Redesigning a minibinder against an actinomycete carrier domain

The target was a carrier domain-containing protein from Actinomycetes, possibly just one domain of the full protein, and the binder was an 88-residue, three-helix minibinder.

Target sequence: MDRTIHAQVLDIVREALRLDDFDPAWDFFDLGADSLTVVRIVELVRDRCGADVWITDAFDAPDVDAFAELAATRGPAADGNSAPAPVDAP

Starting binder: KKRELEELEEIFKEIIKPIAKWIEFLEIDDLEEFLPIARRIYEKLKEEAKKEKDEELRRIYTYAIAAIFQVLLMVKEELKRQRKKEKQ

A model of the two together, with the target as the first chain:
């Protein structure tokens, strides 16, 4: 299993938007997402990847790749250097 | 819990439909005036949500923020559509 968090996020986005493939340099909304779909994507990223991200991280991201990179830096045990302090997460 | 999430999503959809129709009737000047107002609401909700520790209230903030951001998207797209028509 070579499931980096970045790769997992891209897979989640592809599944949620029902795309065969997509360019992660596009933002979510250029790919056809609405705000509710992005909420669902973020919840899946939190649940499946354990990433400490929130919906505004996705809304404010310039593209899907930027969000996936952020999630990778906010990931838990996959990096082995995760800080469990809840900062922006309510 | 899951039941509450489904209710919030349905309310979101019920609110967005009439707003989308209303936006289609706005002129470019109205859209340009409304855009920064909607952005300010988004930023304020984001600030307040960061302070909220109650998980249920945070979920309400989540859908309120999603709703205002959807409005921002719709205003931006309608501005693009109307600016194209003026050039024709």

The site was mostly helical, with target F29, L36, V39, W54, I55 and F59 providing hydrophobic surface and S35, R40, T56 and D60 offering polar partners. All structures and binding effects described here were computed, and none was measured.

The first mutant was F69A+Q70K, on the binder's third helix, where F69 lay against target F29 and F59 and Q70 hydrogen-bonded to target S35. The pair made predicted binding much weaker. A69 reached target F59 but not F29, and K70 traded S35 for a salt bridge with target D34. Either the missing ring or the lost hydrogen bonds could have been responsible.

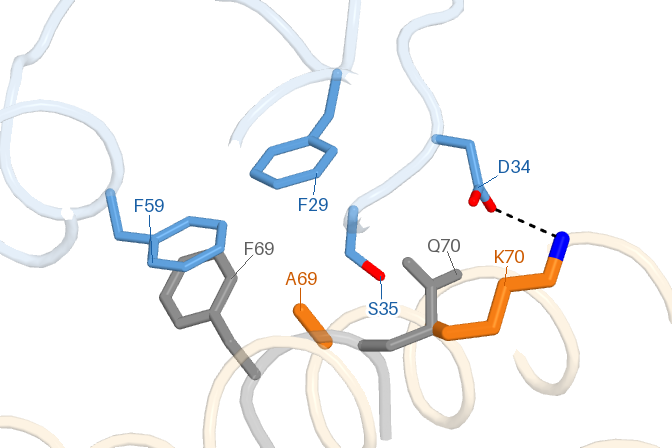
F69A+Q70K near target F29, D34, S35 and F59, with old side chains gray, new ones orange and target residues blue. Here and below, any dashes link polar atoms that lie close in one sampled model; a bond that most other predictions lack is treated as absent in the text.

In K46P+A49M+A66Q, the original K46 touched target T56 and paired with D60, A49 touched target W54, and A66 met target S35 and F59. Our model estimated that these replacements greatly diminished binding. The binder could not be placed reliably, so I could only suspect that proline disrupted the second helix or that the larger side chains crowded the interface.

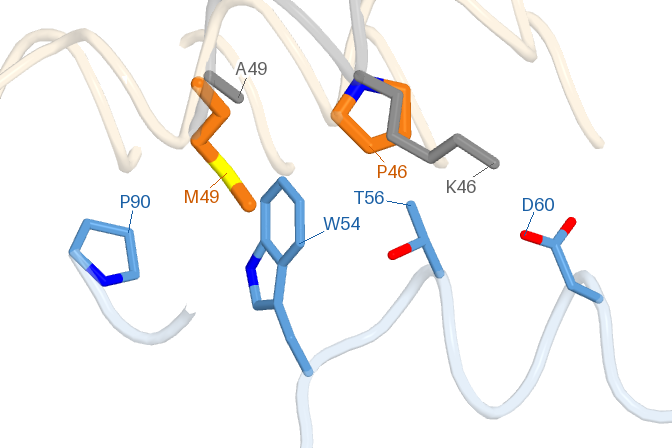
K46P and A49M laid onto the earlier design's pose, near target W54, T56 and D60.

E27T+F69I combined a loop position lacking steady target contact with the ring that lay on target F29 and F59. In this mutant, predicted binding was about as strong as in the starting design. I69 kept both aromatic partners and added target S35 and I55, suggesting that a branched aliphatic side chain could stand in for the ring.

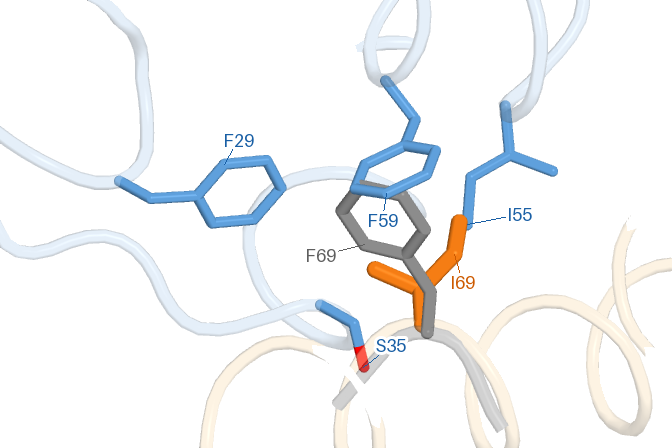
F69I among target F29, S35, I55 and F59.

I65K+A66N changed the third helix where I65 rested on target W54, I55 and F59, and A66 sat against target S35 and F59. It made modelled binding far weaker, and no dependable complex emerged. Charged and polar groups were probably costly to bury in this close, hydrophobic patch.

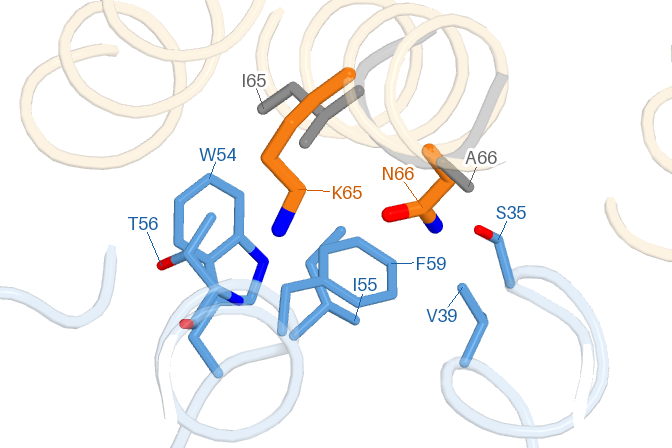
I65K+A66N laid onto the earlier design's pose, near target S35, W54, I55 and F59.

Y42D+E52R replaced a second-helix tyrosine that leaned on target T56 and F59 and hydrogen-bonded to D60, along with a loop residue that had no regular partner. Our model estimated a large loss of binding and could not settle on an arrangement. Aspartate would plausibly give up the ring's packing and repel target D60, though it was not tested alone.

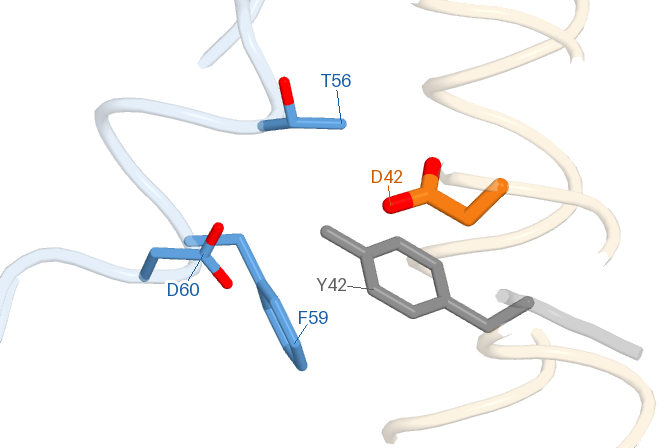
Y42D near target T56, F59 and D60.

E9I+F69I paired the earlier isoleucine with a replacement of first-helix E9, which touched target L36 and formed a salt bridge with R40. Computed binding roughly matched the best design so far. I9 only grazed target L36, while I69 packed as before, so the salt bridge appeared dispensable.

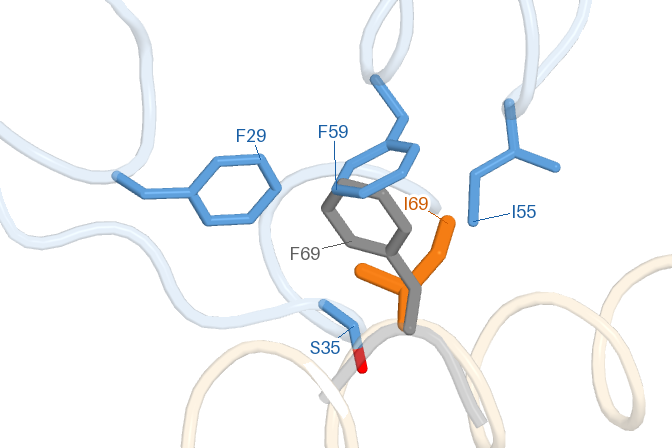
F69I beside target F29, S35, I55 and F59.

K13F+I65V removed a positive charge near target R40 and shortened the isoleucine lying on target W54, I55 and F59. This made predicted binding weaker. F13 found target L36, but V65 no longer reached target W54, and binder Q70 lost a backbone hydrogen bond to target S35. Those losses may have outweighed any relief of repulsion.

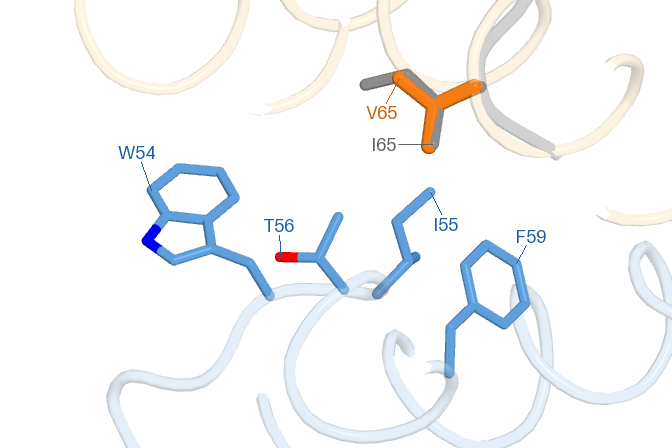
I65V near target W54, I55, T56 and F59.

E52Y+T62I+F69Y altered an unengaged loop residue, a threonine against target V39 and I55, and the ring on target F29 and F59. Our model estimated essentially no change in binding. I62 added target W54, and Y69 kept both partners while hydrogen-bonding to the backbone of target F59. Contacts lost at binder A66 and Q70 may have offset these gains.

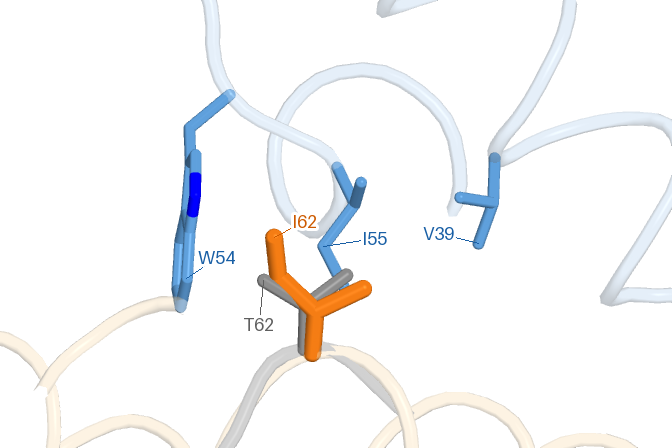
T62I near target V39, W54 and I55.

A49G+R58K involved a second-helix alanine touching target W54 and a third-helix arginine with no lasting contact. In this mutant, predicted binding was stronger than in the starting design, and both replacements were carried forward. G49 only brushed target W54, while K58 now lay against it. Removing the methyl group may have let the indole settle against the lysine's aliphatic stem, but neither replacement was isolated.

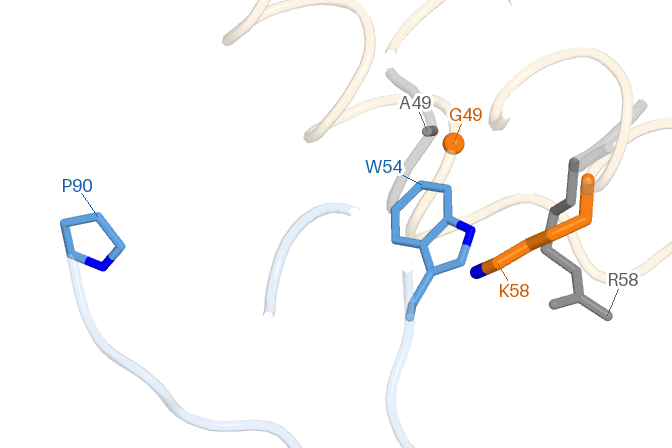
A49G+R58K near target W54 and P90.

On that background came K46M+T62V+Q70L. K46 had paired with target D60, T62 had hydrogen-bonded to target W54, and Q70 had done so with target S35. The replacements made computed binding much weaker, leaving no trustworthy placement. Each removed a polar group, so I suspected that hydrophobic bulk could not substitute for these specific interactions.

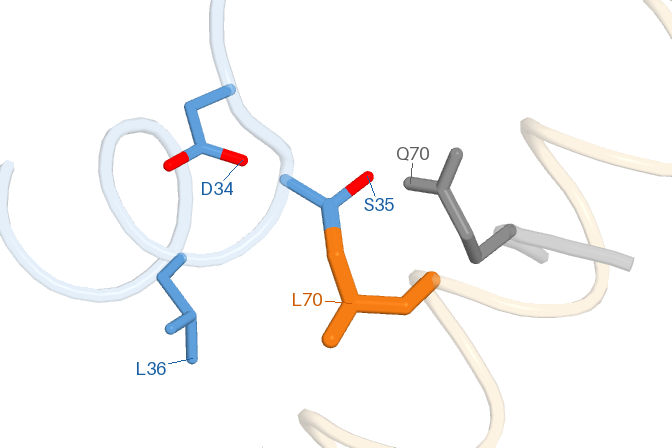
Q70L near target D34, S35 and L36.

E56D+F69I+E77R changed two third-helix glutamates without steady contacts, plus the ring on target F29 and F59. Our model estimated that binding stayed about the same. I69 again held both aromatics, and R77 merely skimmed target F29, apparently adding little.

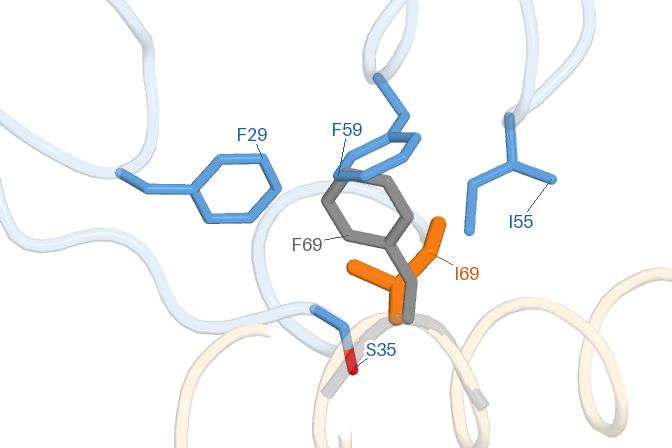
F69I with target F29, S35, I55 and F59.

E9I+F12Y changed two first-helix residues resting on target L36, with E9 also paired to target R40. Predicted binding was about equal to that of the best design so far. Both new residues kept target L36, and the Y12 hydroxyl reached target S35. Binder Q70 lost a backbone hydrogen bond to that serine, perhaps making it an even exchange.

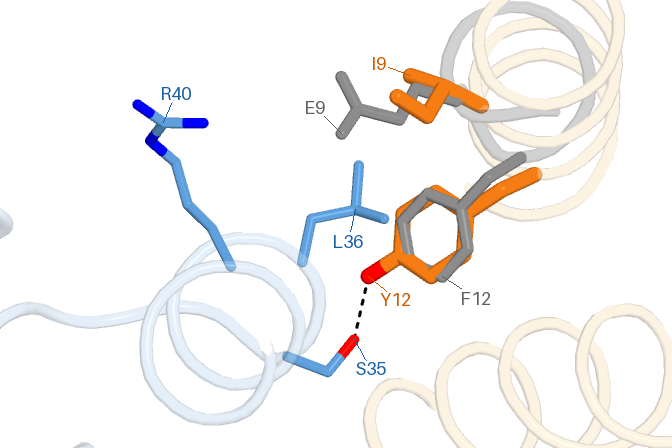
E9I+F12Y near target S35, L36 and R40.

In L5R+F12Y+L73V, the original L5 had no steady partner, F12 touched target L36, and L73 touched target F29. The combination made predicted binding stronger, and all three replacements were kept. R5 formed a salt bridge with target E43, Y12 again hydrogen-bonded to target S35, and V73 retained target F29. Since F12Y had brought no gain alongside E9I, the new charge pair was the likeliest contributor, although no mutant isolated it.

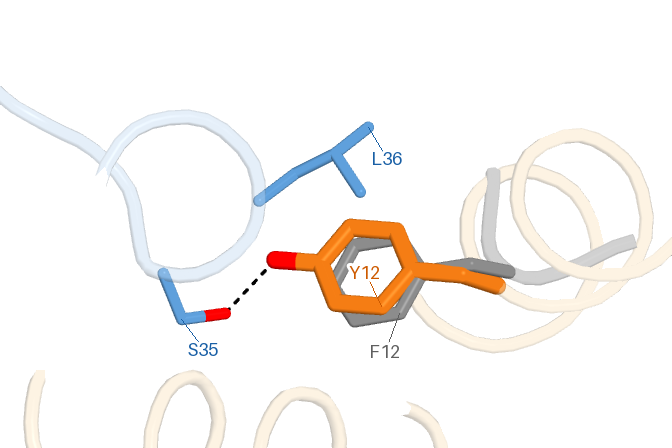
F12Y near target S35 and L36.

K1S+P18A+F69I joined replacements at two noncontacting positions, at the N-terminus and in the first helix, to the change opposite target F29 and F59. Our model found binding essentially unchanged from the new best design. I69 preserved both aromatic contacts, which probably sufficed.

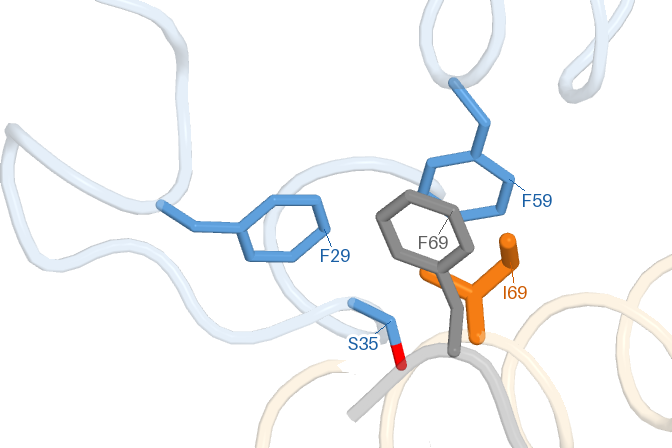
F69I near target F29, S35 and F59.

K17A+L72M replaced residues on the first and third helices, neither steadily touching the target. In this mutant, modelled binding was about as strong as in the best design so far. The new side chains found no partners either, consistent with positions outside the interface.

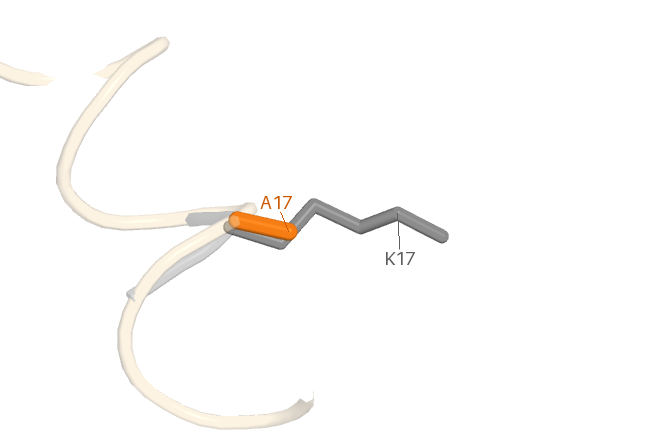
K17A, with no target residue close enough to be drawn.

K58R+Y61A+I65T changed the binder residues around target W54: K58 lay on it, Y61 grazed it, and I65 covered it along with target T56 and F59. This made predicted binding far weaker. R58 scarcely reached the tryptophan, A61 had no steady contact, and T65 touched only target I55. Binder T62 and Q70 also lost hydrogen bonds. Uncovering target W54 was a likely cause.

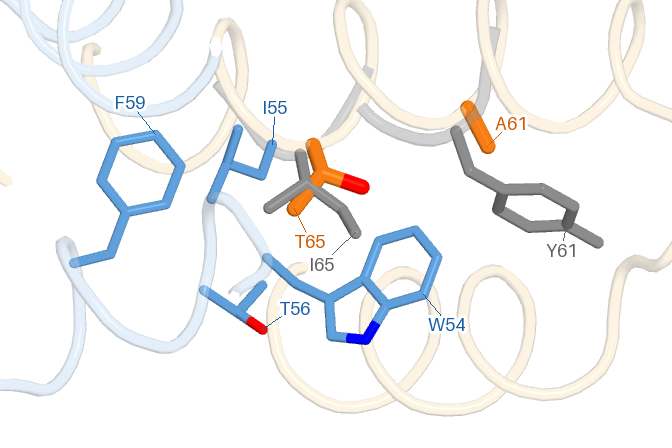
Y61A and I65T near target W54, I55, T56 and F59.

I37E+K53T+F69I altered noncontacting residues in the second helix and the following loop, together with the ring on target F29 and F59. Our model estimated no appreciable change in binding. I69 kept both partners, and binder L72 picked up target F59 as binder I65 and A66 released it, which looked like a redistribution of packing.

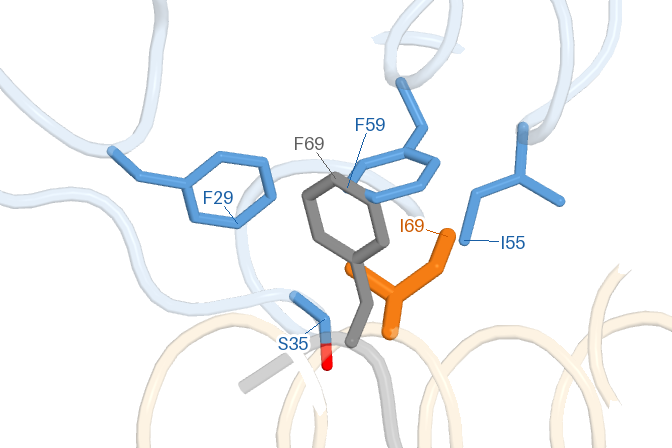
F69I next to target F29, S35, I55 and F59.

K58L+F69L put leucines in place of the lysine on target W54 and the ring on target F29 and F59. Predicted binding was weaker than in the best design so far. L58 still lay on the tryptophan, whereas L69 touched target I55 and F59 but missed F29. Isoleucine and tyrosine had kept that contact and alanine had not, so its loss was a consistent explanation, though K58L may also have contributed.

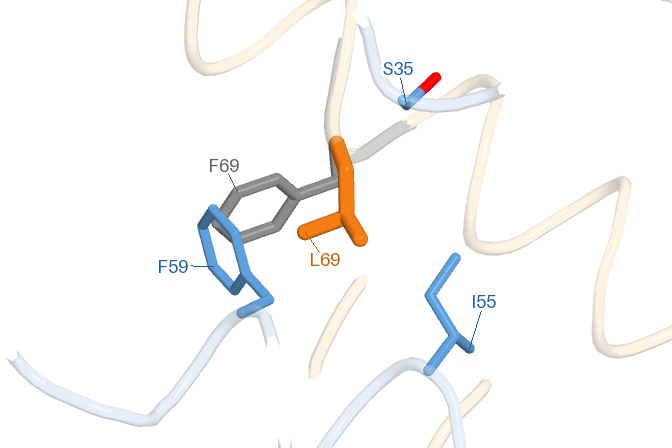
F69L near target S35, I55 and F59, with the old binder laid onto the new pose.

The best design overall carried L5R+F12Y+A49G+R58K+L73V. It had a confidently modelled interface and was predicted to bind more strongly than the starting design.

Final binder: KKREREELEEIYKEIIKPIAKWIEFLEIDDLEEFLPIARRIYEKLKEEGKKEKDEELKRIYTYAIAAIFQVLVMVKEELKRQRKKEKQ

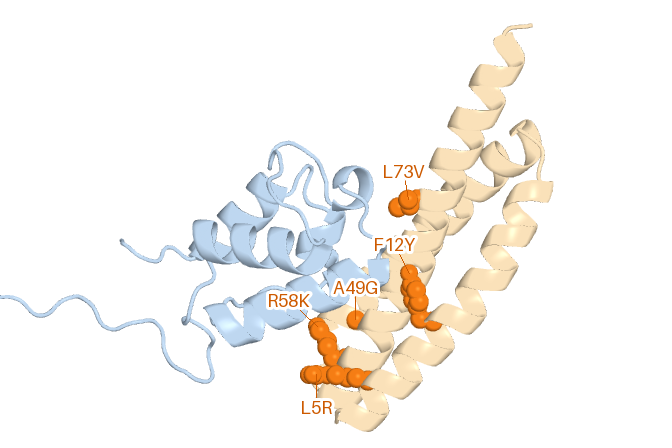
The whole final complex, with the target pale blue, the binder pale orange and side chains that differ from the start as orange spheres.

For this target, the predictions favored a hydrophobic third helix flanked by specific polar contacts. That meant isoleucine at binder position 65, a small alanine at 66, and a side chain at 69 able to span target F29 and F59, as phenylalanine, isoleucine and tyrosine did. Binder V73 also met target F29, and Y63 covered target L36 and V39. Around target W54, the favored binder combination was K58 with G49, supported by T62 and I65.

Among the polar contacts, the predictions favored binder Y42 and K46 facing target D60, Q70 and Y12 hydrogen-bonding to target S35, and R5 opposite target E43, while pairing with target R40 seemed optional. With the caution that replacements always came in groups, they argued against shortening binder I65, putting polar side chains at 65 or 66, placing an acid at 42 or proline at 46, removing the polar contacts of 46 and 70, and letting position 69 lose its hold on target F29.